Designing a minibinder against a bacterial polyprenyl synthetase

Target sequence: MAAGVTEPRLLDRFNEAFRLTGIAFQIQDDILNLIGETELYGKEALGDLLEGKRTVMMIHLFRGASEAVRRRMHAINARPRTAKTDAMAQEMLRAMQRAGSIDYAIGLADRLANEGVRRFEADLRFIPETPGKAVLRQVSNYVTTRAL

Starting binder: MSERTRRDLRELLALLADPGPLSPAQIRRLKALFFALQFGDVAAYAKEHGISPHEAFHIRALEFVEDEDDDDD

Every structure and binding outcome here is computed, and none is measured.

Q: What verdict would you give Q38->L + D41->S for predicted binding?

A: Favourable; predicted binding goes up. On binder helix 2, Q38 hydrogen-bonds to target T21 and G22, whereas leucine simply packs against them and F25. S41 gives up the aspartate's hydrogen bond to target N15. This patch may prefer nonpolar contact, though the two changes cannot be separated. The variant becomes the parent sequence, on which further changes build.

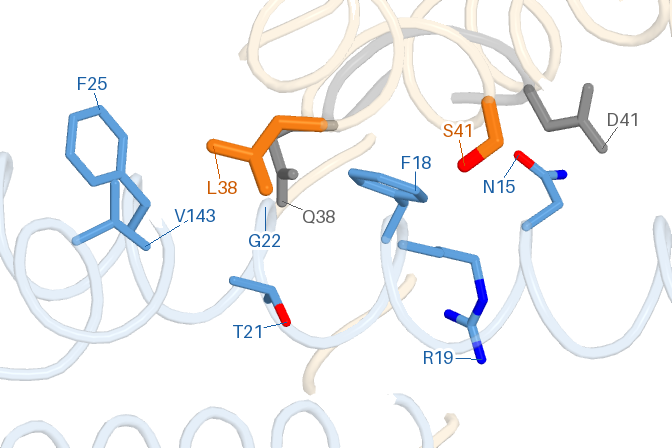
Q38->L + D41->S near target N15, T21, G22 and F25, with old side chains gray, new ones orange and target residues blue. Dashes in these pictures mark polar contacts in a single prediction; the discussion ignores those that don't recur across predictions.

Q: Will H58->I + R60->G + E68->R let the binder engage the target more strongly?

A: Yes, more strongly, the prediction says. On helix 3, I58 drops hydrogen bonds to target D30 and V56 and rests on target R54 and T55. G60 removes a positive charge beside target R19, plausibly easing repulsion. Position 68 switches its salt bridge from target R111 to E115. All three changes carry forward.

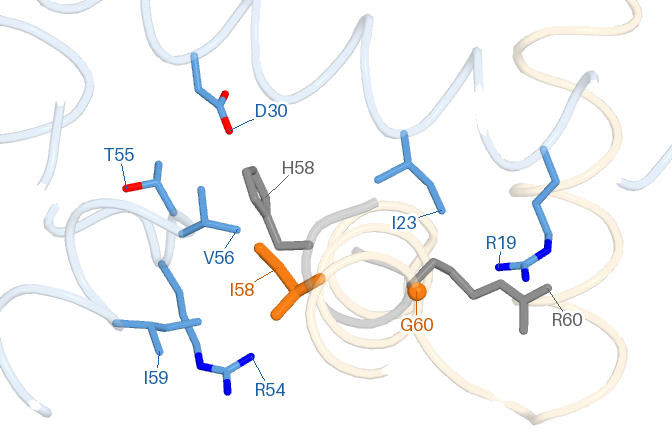
H58->I + R60->G with target R19, I23, D30, R54 and T55.

Q: How does the P21->K + E55->V + I58->L variant bind compared with the parent sequence?

A: It is predicted to bind more weakly. Valine cannot keep binder E55's salt bridge to target R54, a possible cause. L58 extends its packing to target V56 and I59, evidently without rescuing the variant, while loop position 21 only grazes the target either way. The parent sequence stays.

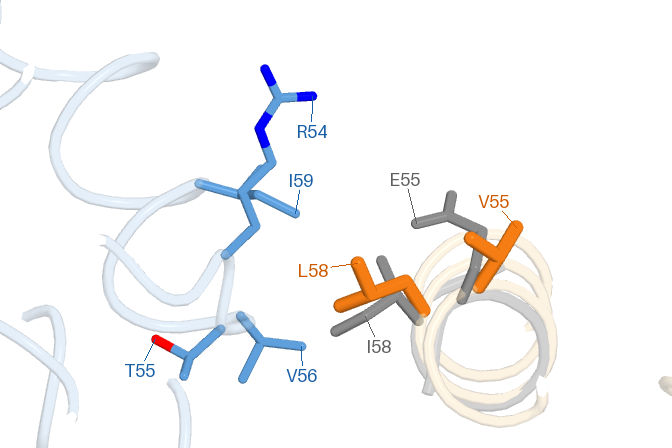
I58->L + E55->V beside target R54, T55, V56 and I59.

Q: Tighter or looser binding after L9->Q + P53->F + D73->S?

A: Neither, really, in the model. On helix 1, Q9 keeps touching target L11 and F14 but trades packing on N15 and F18 for a hydrogen bond to L11's backbone, perhaps an even exchange. Binder positions 53 and 73 make no lasting contact. Nothing is kept.

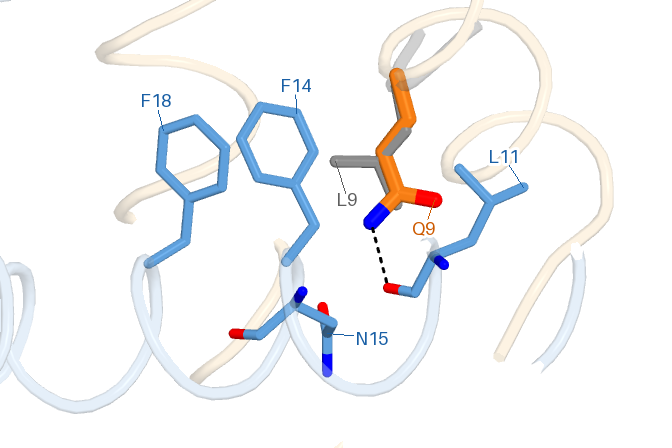
L9->Q among target L11, F14, N15 and F18.

Q: What is your verdict on L9->Q + L30->F + F57->I?

A: Favourable; computed binding rises. Q9 makes the same trade as before. On helix 2, F30 keeps the leucine's contacts with target G132 and V135 and adds L136, while I57 touches target I23 and Q26 just as phenylalanine does. Since the previous round with Q9 is flat, fuller hydrophobic coverage at 30 is a plausible, unproven explanation. This becomes the parent sequence.

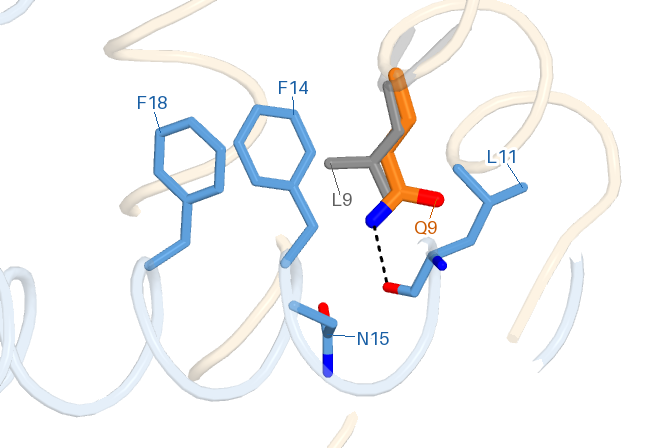
L9->Q facing target L11, F14, N15 and F18.

Q: Will F34->E + H54->F + F64->P strengthen the binder's hold?

A: No, it is predicted to be far weaker, with no reliable bound arrangement. In the parent sequence, F34 sits among target F18, F120, L136 and V139, an oily pocket ill suited to a charge. Proline may disrupt helix 3 and replaces a ring lying on target L108, R111, L112 and E115. Binder H54's hydrogen bond to the backbone of target R54 is also at risk. The changes are dropped.

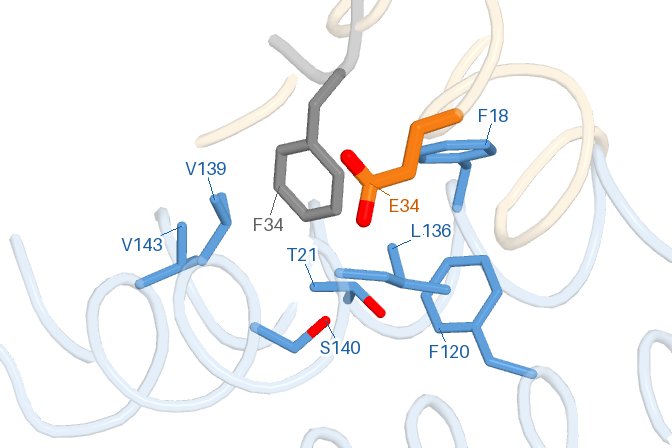
F34->E overlaid on the parent's pose, with target F18, F120, L136 and V139.

Q: How would you describe the binding of L37->S + H54->R + D70->E relative to the parent sequence?

A: Its predicted binding is about the same. Serine at 37 still touches target F18. The new arginine keeps the histidine's backbone hydrogen bond and forms a salt bridge with target D30, but proximity to positive target K53 may cancel the benefit. Binder position 70 has no steady contact. The parent sequence stands.

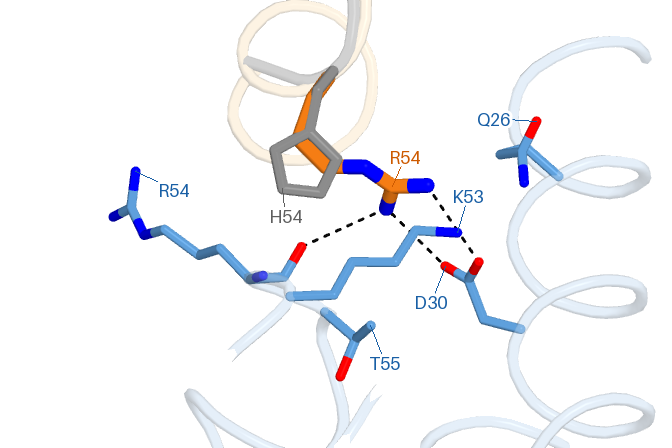
H54->R near target D30, K53 and R54.

Q: Tighter or looser after F64->W + D73->S?

A: Neither, as modelled. Tryptophan keeps target R111, L112 and E115 and exchanges L108 for L20, so either ring seems to fit. Binder E66 gains a salt bridge with target R63 as binder R68 loses its own, and the tail residue stays uninvolved. Neither change is kept.

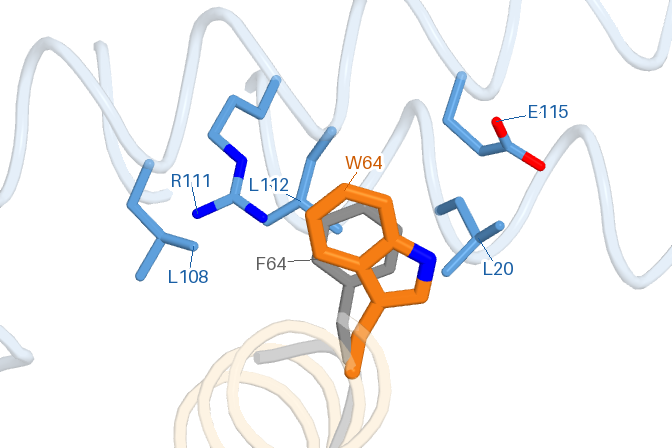
F64->W against target L20, L108, R111, L112 and E115.

Q: What verdict does L37->S + V65->L + D73->S earn?

A: Neutral; predicted binding is flat. On helix 3, L65 reaches target Y104 as well as L108, but the extra contact brings no evident gain. S37 again touches target F18, suggesting that this position does not need leucine's bulk. The parent sequence is retained.

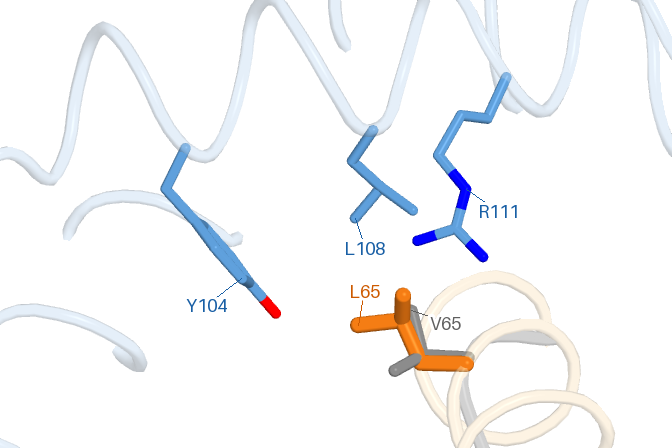
V65->L beside target Y104 and L108.

Q: Will L16->V + H54->R + D73->S make binding stronger?

A: No, it is expected to be about as strong. On helix 1, the shorter V16 loses target L124, G132 and L136, gains I127 and keeps K133. Its hydrogen bond to target T130 uses the backbone and survives, which may explain the tolerance. The arginine again sits between target D30 and K53. None of these carries forward.

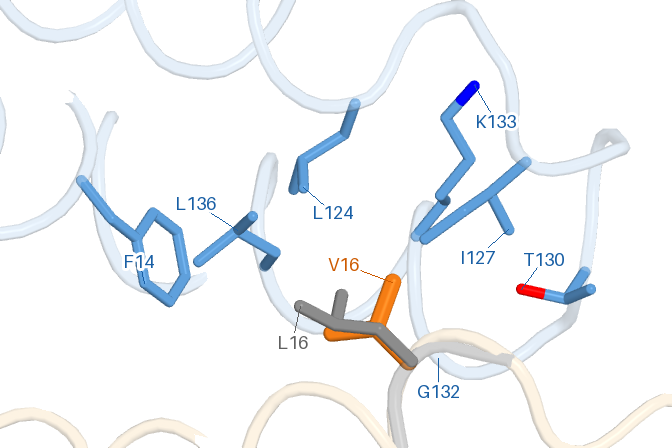
L16->V with target L124, I127, T130, K133 and L136.

Q: How does D18->V + F34->V + A61->E compare with the parent sequence?

A: It is predicted to bind far more weakly, and no dependable pose emerges. Valine is probably too short to fill F34's pocket. Binder A61 lies near target I23, I27, V56, L108 and L112, so glutamate would push a charge toward hydrophobic side chains. Loop residue D18 hardly meets the target. The variant is discarded.

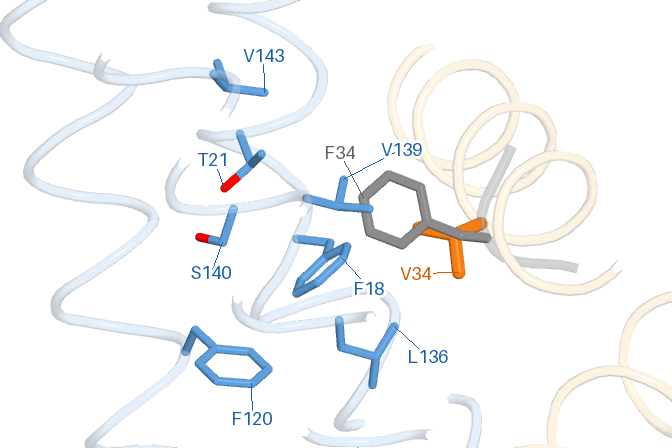
F34->V with target F18, F120, L136 and V139.

Q: Tighter or looser binding with D18->W + L22->S + L38->S?

A: Looser, by prediction. S38 hydrogen-bonds to target T21 and still touches F25, but loses the leucine's packing on T21 and G22. Binder loop positions 18 and 22 only brush the target before and after. As in the first round, a hydrogen bond at 38 seems worth less than nonpolar packing. The parent sequence remains.

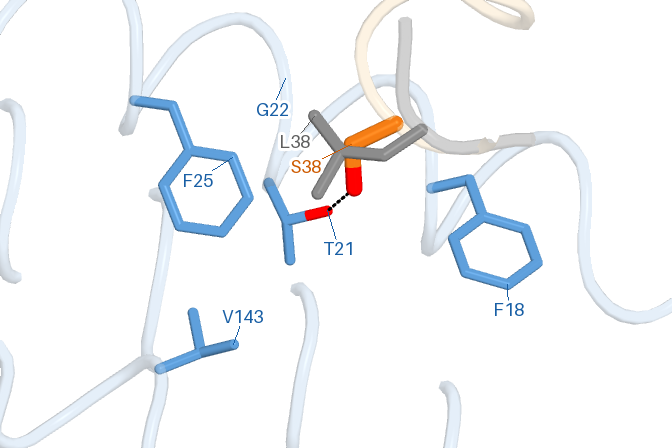
L38->S near target T21, G22 and F25.

Q: What verdict would you give F30->M + F34->L + L38->H?

A: Strongly unfavourable; modelled binding drops a long way. M30 loses target L136, and L34 no longer reaches target F120. H38 hydrogen-bonds to target T21 and touches F18 but leaves G22 and F25. Thinner packing along helix 2 is the likely cause, and all three are set aside.

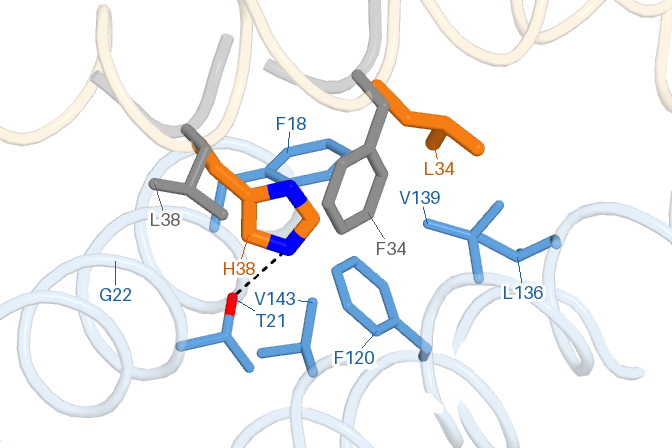
F34->L + L38->H among target F18, T21, G22, F120 and L136.

Q: Will R6->M + F39->M + Y45->E help the binder engage more strongly?

A: No, less strongly, according to the prediction. Binder R6 packs on target L11, binder F39 on target F25, and binder Y45 on target R19. Each replacement loses that packing, and E45 forms no salt bridge with R19 despite its opposite charge. These smaller contacts appear to add up. The parent sequence holds.

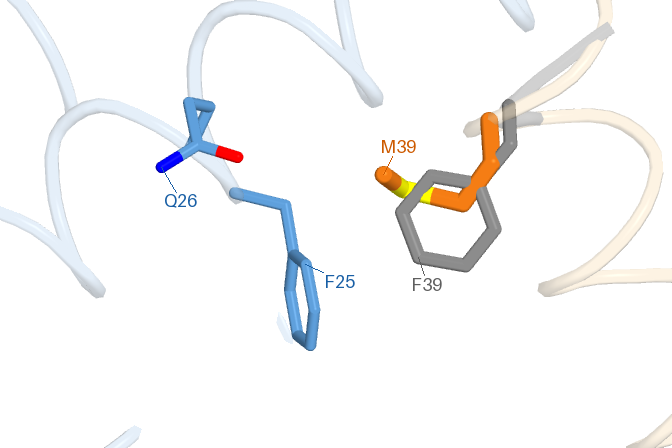
F39->M beside target F25 and Q26.

Q: Describe how F34->M + F64->Q + V65->W binds compared with the parent sequence.

A: It is computed to bind much more weakly, and the binder shifts position. M34 keeps only target F18 from the pocket. Q64 leaves the ring's patch to hydrogen-bond with target R19, while W65 moves from target L108 to L20, L112 and E115. Losing both phenylalanines may unseat the binder. These changes are dropped.

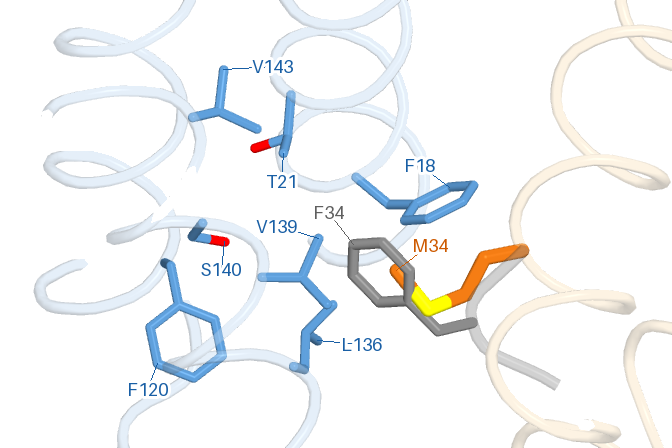
F34->M with target F18, F120, L136 and V139.

Q: Tighter or looser after L12->V + K31->M + I57->M?

A: Much looser, as predicted, with no trustworthy bound pose. In the parent sequence, L12 touches target F14 and F18, K31 touches target V139, and I57 touches target I23 and Q26. Valine may fall short of the two rings, but the contacts do not explain so large a loss. Nothing is adopted.

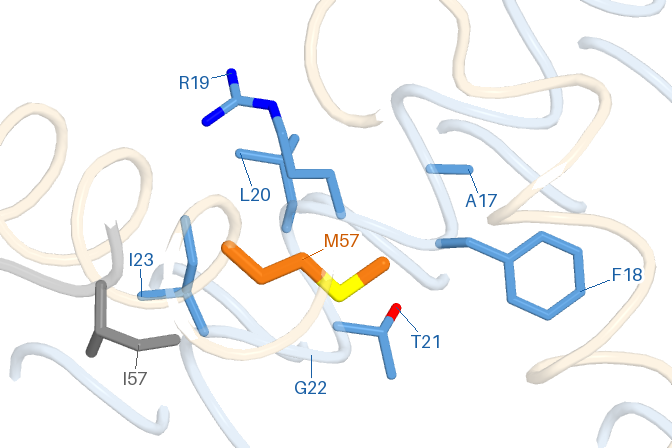
I57->M overlaid on the parent's pose, near target R19, G22 and I23.

The best design comes from the fifth round and carries L9->Q + L30->F + Q38->L + D41->S + F57->I + H58->I + R60->G + E68->R. Its interface is confidently modelled, and it is predicted to bind far better than the start.

Final binder: MSERTRRDQRELLALLADPGPLSPAQIRRFKALFFALLFGSVAAYAKEHGISPHEAIIIGALEFVEDRDDDDD

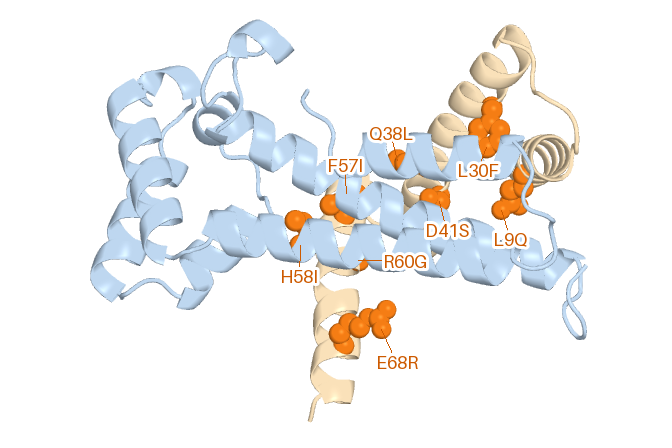
The final complex, with the target pale blue, the binder pale orange and changed side chains as orange spheres.

The predictions favor a largely hydrophobic face on helix 2. Keep F34 in the pocket formed by target F18, F120, L136 and V139: every variant replacing it fares far worse, though always alongside other changes. Flank it with an aromatic ring at 30, over target V135 and L136, and leucine rather than a polar residue at 38, against target T21, G22 and F25. Binder R6, L12, F39 and Y45 also look worth keeping.

On helix 3, the predictions favor branched hydrophobic residues at 57 and 58, an aromatic ring at 64 against target L112, and glutamate at 55 near target R54. They argue against positive charge beside target R19, glutamate at 61 and proline at 64. Binder positions 16, 37 and 73 tolerate smaller side chains, and an added contact alone does not ensure better predicted binding.